Engineer: The site on this Xanthomonadaceae phosphoglycerate mutase mixes nonpolar side chains, exposed backbone and charges. How does a minibinder cover the greasy parts without stranding polar groups away from water?

The target is: MQTTFIVVRHAEKLAGGAEDPPLDGDGQARAQALAQTLAEVPLQAVYSTPTRRTRETAAPVAAAMGLEVRDYDPGLAPSELATMLHIRHAGDTVLLVGHSNTVPGIVTALCACPVDPLTEEDYGDLYLVRLSADGEATMERGRF

The starting binder is: MRAELERKLREHEGTPFYGFLRWIYRQAFYGSARDPKYANMSPEEREKFFQLVISLVREAEAQ

Predicted starting complex, target first:
Amino acid sequence: MQTTFIVVRHAEKLAGGAEDPPLDGDGQARAQALAQTLAEVPLQAVYSTPTRRTRETAAPVAAAMGLEVRDYDPGLAPSELATMLHIRHAGDTVLLVGHSNTVPGIVTALCACPVDPLTEEDYGDLYLVRLSADGEATMERGRF
Amino acid sequence: MRAELERKLREHEGTPFYGFLRWIYRQAFYGSARDPKYANMSPEEREKFFQLVISLVREAEAQ
Repeated sequence: MQTTFIVVRHAEKLAGGAEDPPLDGDGQARAQALAQTLAEVPLQAVYSTPTRRTRETAAPVAAAMGLEVRDYDPGLAPSELATMLHIRHAGDTVLLVGHSNTVPGIVTALCACPVDPLTEEDYGDLYLVRLSADGEATMERGRF
Repeated sequence: MRAELERKLREHEGTPFYGFLRWIYRQAFYGSARDPKYANMSPEEREKFFQLVISLVREAEAQ
């Protein structure tokens, strides 16, 4: 029984310095592309931080799967979040949507493997983390 | 703390938790070379981390 985590940064946000900006048009298109990329993936849960841009990135795929977007506390240490997710979702496939400054650390905590930092200009990276029934973790990098 | 994690690992053989418990056990006691985050934990940080792992497993067992 394998556990799978799919981790992404939120899509492009509306410029202009607004507090809690929504996605812009490119971001809306990218959120739809995420849903298309994951269309055959049997997601059991979808998580985001409680911002508009992360929730909106998750919304199309969550709706397509009949799932609610669940909030996770952005204040949790990455190791604490990863431990909670591994335990609560053992054997599940789960999507997490986060931020450029936190996603690499979350992926590292889930796989025990190094992940390069993201810049604010990096959109579309998708991290696929798998933990086998034997306790072997792998990470693959893709796009959406 | 090691002994408690070893007991949990044996208790959960064949359950969905086994892969995770085996993975975390290796990170904590054998696999520090593959995960520099765990390799750099002080003894106090390791103890707090294992207490968290055990408490979360106990919560999940109650489900």

Analyst: We can compare a ranked series of variants. All structures and binding outcomes here are computed predictions, not assay results.

Engineer: The start has no reliable pose, so its contacts are unknown. Is Trp23Arg+Val53Ile, in binder helices 2 and 4, a gain, a loss or neutral?

Analyst: A predicted loss. The pose stays uncertain, and this mutant cannot separate the two mutations.

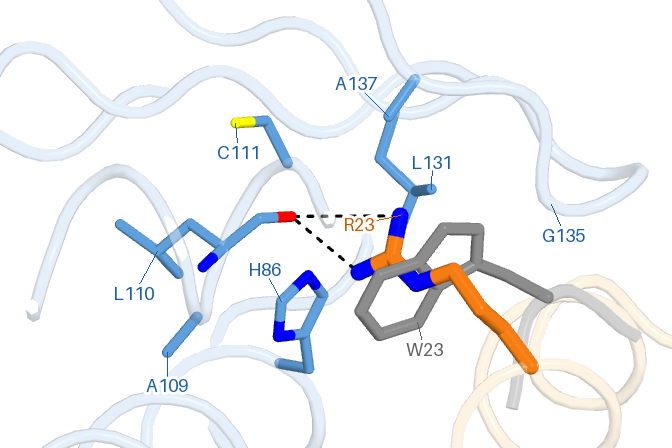
Trp23Arg, with the old side chain gray, the new one orange, and target residues including Leu110, Cys111 and Leu131 blue. These views use one predicted model apiece and draw its polar contacts as dashes; only those that persist from model to model count as bonds in the text.

Engineer: Would Trp23Glu outcompete the parent sequence?

Analyst: No, it is expected to lose. No dependable pose emerges, but a carboxylate may substitute poorly for a large aromatic ring.

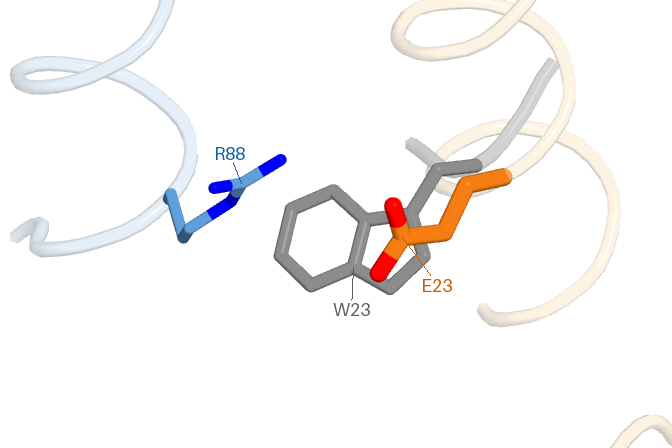
Trp23Glu with target Arg88, the old binder overlaid on the new pose.

Engineer: Does Arg22Ile+Glu59Asp, in helices 2 and 4, reduce binding?

Analyst: No, predicted binding holds, with no trustworthy contacts to interpret. The parent sequence stays.

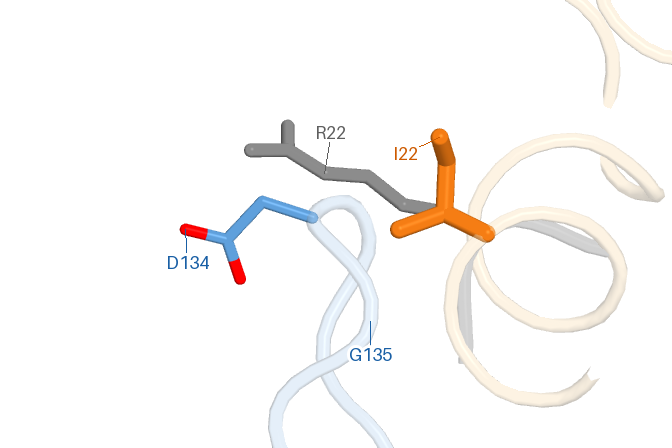
Arg22Ile with target Asp134 and Gly135.

Engineer: Does Trp23Arg alone improve binding?

Analyst: No, modelled binding worsens, and the pose remains unsettled. Both charges fare poorly here, suggesting a preference for nonpolar bulk.

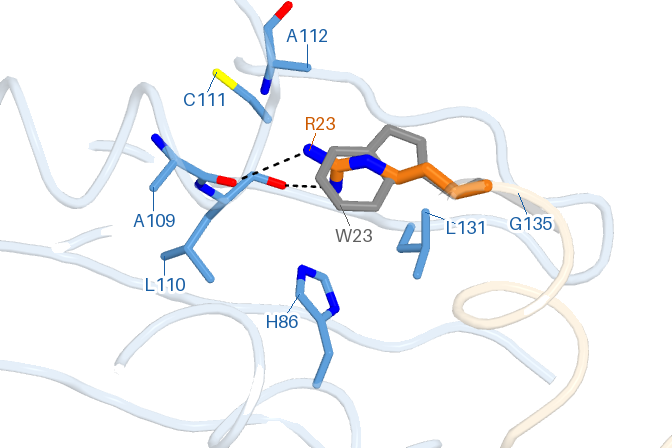
Trp23Arg with target residues including Leu110, Ala112 and Leu131.

Engineer: Does Phe17Leu+Phe49Leu, also in helices 2 and 4, compromise binding?

Analyst: No, it is a large predicted improvement and becomes the parent sequence. A defined pose appears, with Leu17 against target Ile87 and Ala90, and Leu49 grazing target Thr83. Smaller hydrophobic side chains may let the helices settle, though neither mutation can be credited alone.

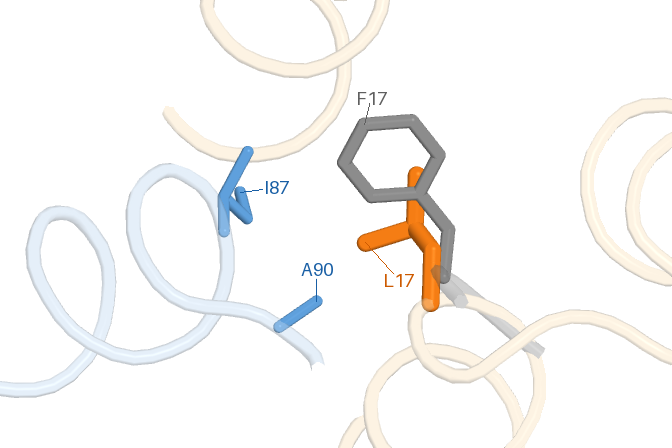
Phe17Leu with target Ile87 and Ala90.

Engineer: Binder loop residue Asp35 rests on target Ala112. Is Asp35Ser a gain, a loss or neutral?

Analyst: A predicted gain, carried forward. Ser35 keeps that contact, and binder Lys37 and Tyr38 reach target Ala109, while contacts with target Gly91 and Leu131 drop away. A small neutral group probably costs less to shield from water than a carboxylate.

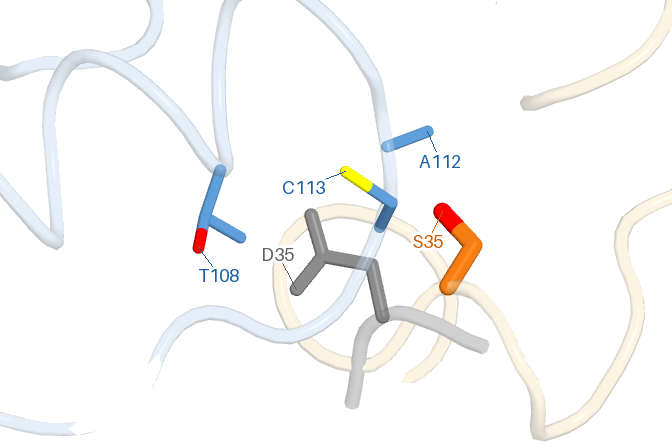
Asp35Ser with target Thr108, Ala112 and Cys113.

Engineer: In helix 2, Arg22 hydrogen-bonds to the backbone of target Asp134, and Ala28 has no lasting contact. Would Arg22Lys+Ala28Leu outcompete the parent sequence?

Analyst: Yes, it is predicted to, and both mutations stay. Lys22 only brushes target Asp134 and Gly135, and Leu28 finds no partner, but binder Lys48 gains a salt bridge to target Glu80. The benefit may be indirect.

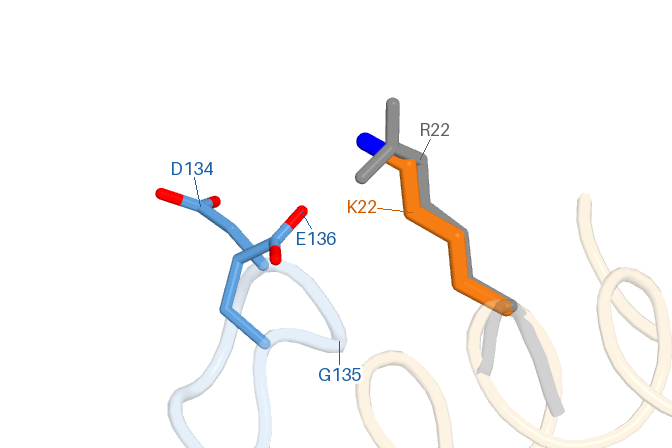
Arg22Lys with target Asp134, Gly135 and Glu136.

Engineer: Tyr38 in helix 3 contacts target Ser79, Ala109 and Ala112, hydrogen-bonding to the Ala109 backbone. Leu52 in helix 4 meets target Glu80 and Thr83. Does Tyr38Lys+Leu52Val reduce binding?

Analyst: Yes, predicted binding falls sharply. Lys38 makes no stable contact, Val52 keeps only target Thr83, and binder Ser35 and Lys37 lose contacts too. Both the missing ring and the shorter valine could contribute.

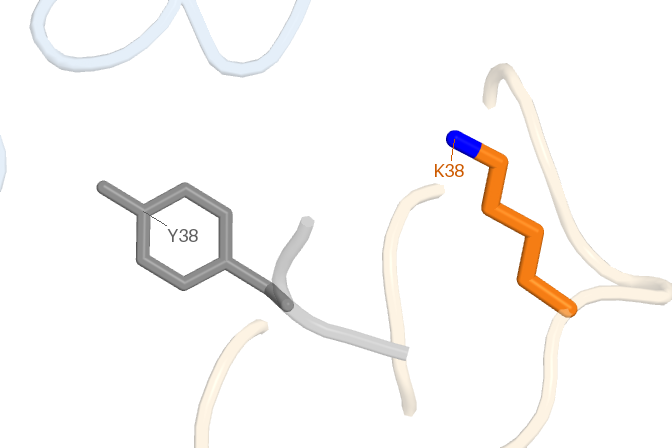
Tyr38Lys, the old binder overlaid on the new pose, with no target residue close enough to draw.

Engineer: In helix 2, Gly19 skims target Leu131, Ser132, Ala133 and Gly135, and Lys22 skims target Asp134 and Gly135. Trp23 lies against target Leu110, Cys111, Ala112, Leu131 and Gly135. Does Gly19Ala+Lys22Tyr+Trp23Ile improve binding?

Analyst: No, computed binding is far worse. Ala19 meets target Leu131 and Ala133, and Tyr22 remains peripheral. Ile23 retains only target Leu131 and Gly135, and binder Arg26 loses its salt bridge to target Glu136. Losing the broad indole is a plausible cause, consistent with the earlier Trp23 mutants, but it is not isolated here.

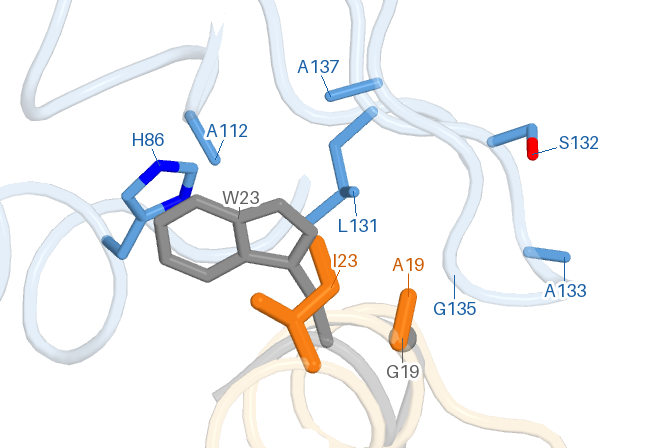
Trp23Ile and Gly19Ala with target residues including Ala112, Leu131, Ala133 and Gly135.

Engineer: In helix 4, Leu49 lightly touches target Ser79 and Thr83, and Val53 target Thr83 and Ile87. With Gly19 again beside target Leu131, does Gly19Leu+Leu49Asn+Val53Tyr compromise binding?

Analyst: Yes, severely in the prediction, and no reliable pose remains. Crowding at 19 or 53, or polarity at 49, could be responsible.

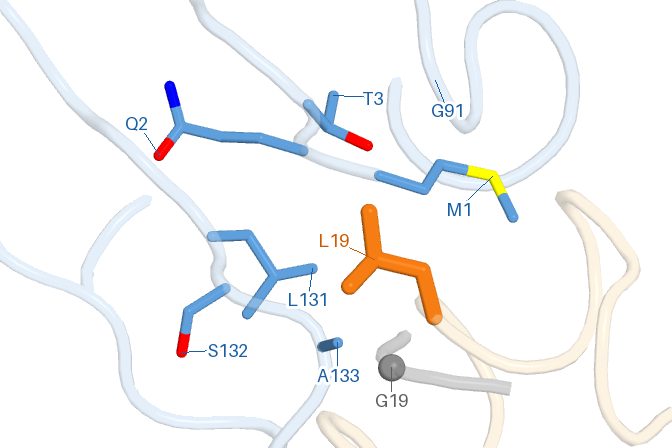
Gly19Leu with target residues including Met1, Gly91, Leu131 and Ala133.

Engineer: Tyr38Ile alone replaces the ring that spans target Ser79, Ala109 and Ala112. Gain, loss or neutral?

Analyst: A predicted loss. Ile38 touches only target Ala112, and binder Ser35 and Lys37 shed contacts. Hydrophobicity alone seems insufficient without tyrosine's reach and hydrogen bond.

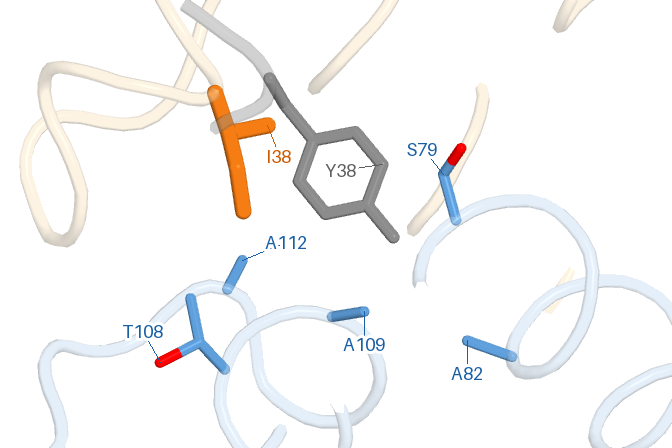
Tyr38Ile with target residues including Ser79, Ala109 and Ala112.

Engineer: Lys37 in helix 3 leans on target Thr108 and Ala109. In helix 4, Val53 grazes target Thr83 and Ile87, and Ala60 the latter. Would Lys37Phe+Val53Ile+Ala60Glu outcompete the parent sequence?

Analyst: Yes, it is expected to, and it becomes the new parent sequence. Phe37 adds target Ser79, which binder Tyr38 gives up. Ile53 still touches lightly, Glu60 settles against target Ile87, and binder Lys22 bonds to the backbone of target Asp134. The ring may cover its patch better than lysine, although the three effects are inseparable.

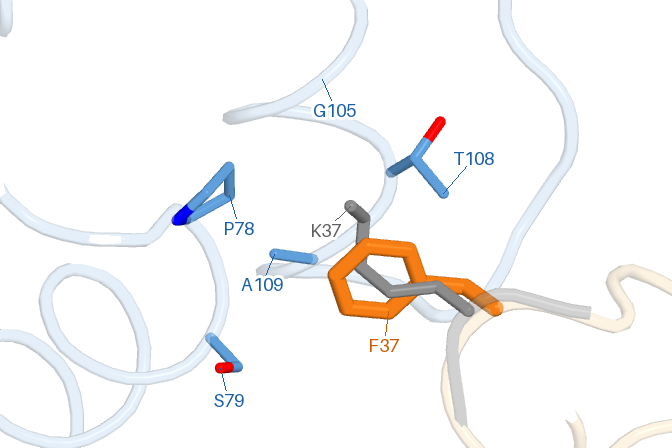
Lys37Phe with target residues including Ser79, Thr108 and Ala109.

Engineer: Binder Phe37 now covers target Ser79, Thr108 and Ala109, Tyr38 holds target Ala109 and Ala112, and Ile53 brushes target Thr83 and Ile87. Does Phe37Tyr+Tyr38Gln+Ile53Val reduce binding?

Analyst: Yes, modelled binding drops. Tyr37 merely grazes target Ala112, Gln38 has no persistent contact, and Val53 touches what isoleucine did. Helix 3 seems to lose its grip, as with other Tyr38 replacements.

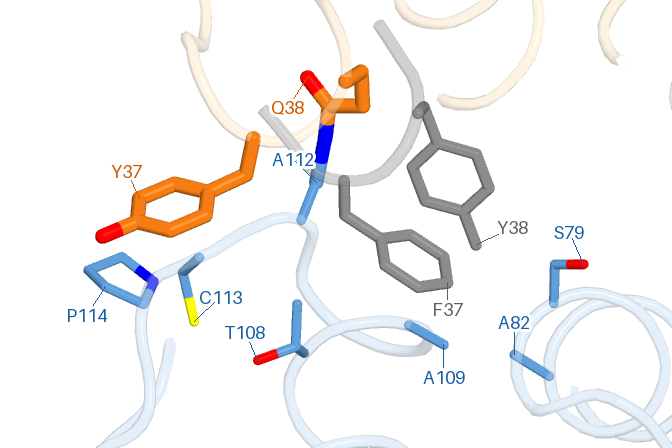
Phe37Tyr and Tyr38Gln with target residues including Ser79, Thr108, Ala109 and Ala112.

Engineer: Does Gly19Phe+Phe37His improve binding, changing the glycine near target Leu131 and that same three-residue contact of Phe37?

Analyst: No, predicted binding worsens. Phe19 presses on target Leu131, Ser132 and Ala133, while His37 keeps only target Ala109. Binder Ser32 loses its hydrogen bond to target Ala112, and Arg34 its packing against target Cys113. Bulk at 19 may shift the binder, or histidine may cover too little.

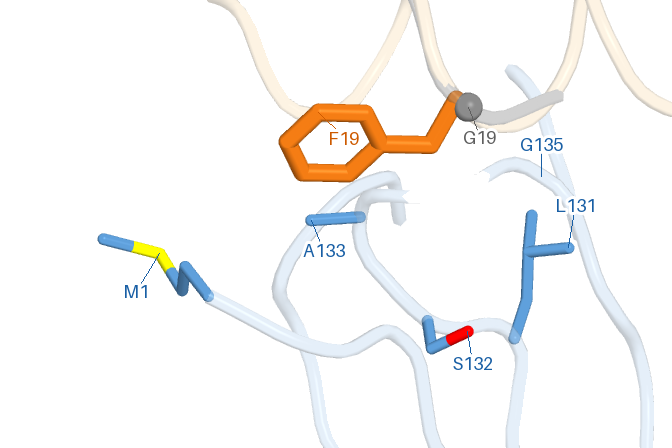
Gly19Phe with target residues including Leu131, Ser132 and Ala133.

Engineer: In helix 4, Lys48 pairs with target Glu80, and Glu60 rests on target Ile87. Does Lys48Glu+Glu60Pro compromise binding?

Analyst: Yes, the prediction says it does. Glu48 faces a like charge in target Glu80, and Pro60 loses contact. Binder Leu56 leaves target Thr83, and Glu59 loses its salt bridge to target Arg88. Repulsion and proline's disruption of the helix are both plausible.

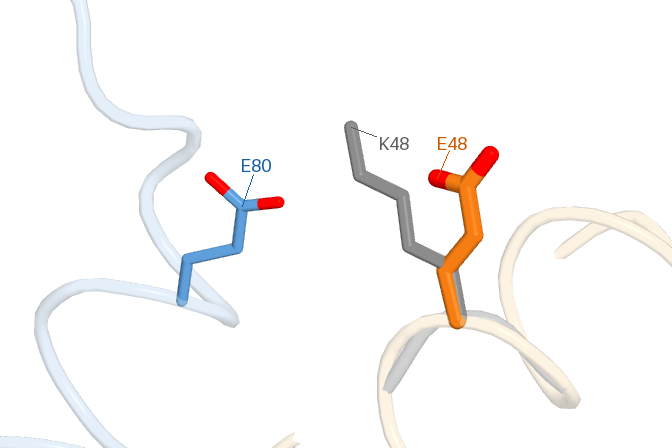
Lys48Glu with target Glu80.

Engineer: Binder Ser35 sits against target Ala112 and Cys113, with Gly19 still near target Leu131. Is Gly19Phe+Ser35Trp a gain, a loss or neutral?

Analyst: A computed loss. Phe19 again meets target Leu131 through Ala133, and Trp35 adds target Thr108 and Pro114, yet the same binder Ser32 and Arg34 contacts vanish. That repetition suggests Phe19 displaces the binder loop, without proving it.

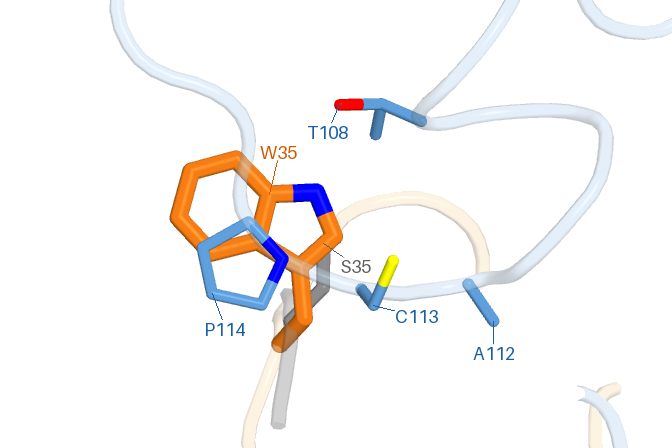
Ser35Trp with target Thr108, Ala112, Cys113 and Pro114.

Engineer: Binder Lys22 hydrogen-bonds to the backbone of target Asp134. Would Lys22Leu outcompete the parent sequence?

Analyst: Plausibly not; they are predicted to be evenly matched, so Lys22 stays. Leu22 skims target Asp134 and Gly135, while binder Arg26 takes over the hydrogen bond, perhaps compensating.

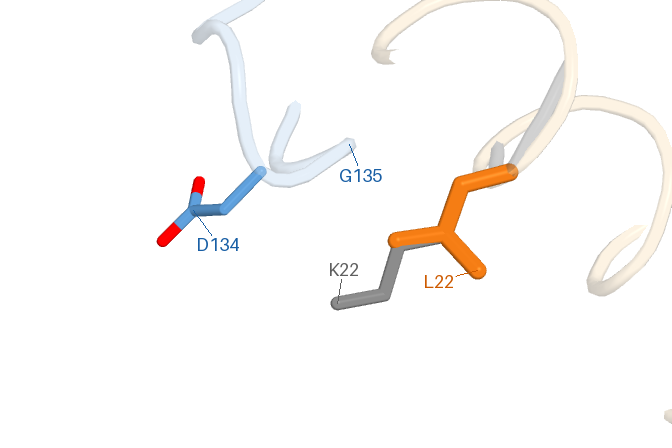
Lys22Leu with target Asp134 and Gly135.

Engineer: Which variant ranks highest overall?

Analyst: Phe17Leu+Arg22Lys+Ala28Leu+Asp35Ser+Lys37Phe+Phe49Leu+Val53Ile+Ala60Glu, which has a confidently modelled interface and is predicted to bind far better than the start.

Its sequence is: MRAELERKLREHEGTPLYGFLKWIYRQLFYGSARSPFYANMSPEEREKLFQLIISLVREEEAQ

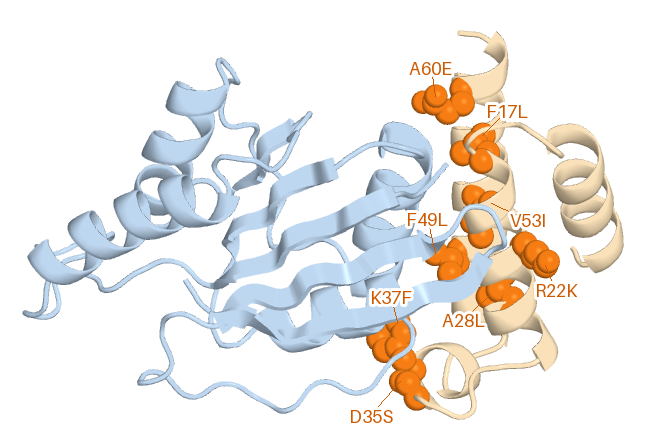
The whole final complex, target pale blue and binder pale orange, with side chains that differ from the start as orange spheres.

Engineer: What does this target want from a binder?

Analyst: The predictions favor aromatic side chains at three binder positions: Trp23 spanning target Leu110 to Ala112 and Leu131, Phe37 over target Ser79, Thr108 and Ala109, and Tyr38 bonded to the target Ala109 backbone. They favor small, neutral Ser35, in a loop whose Ser32 and Arg34 also bond to target backbone.

Along the target helix from Ser79 to Arg88, the favored design lays binder Leu17, Phe20, Leu49, Leu52 and Leu56, flanked by salt bridges from Lys48 to target Glu80 and Glu59 to target Arg88. Binder position 22 appears tolerant.

The predictions argue against replacing Trp23 or Tyr38. Less certainly, since these mutations come in combinations, they disfavor enlarging Gly19, bulk at 35, a negative charge at 48 and proline in helix 4.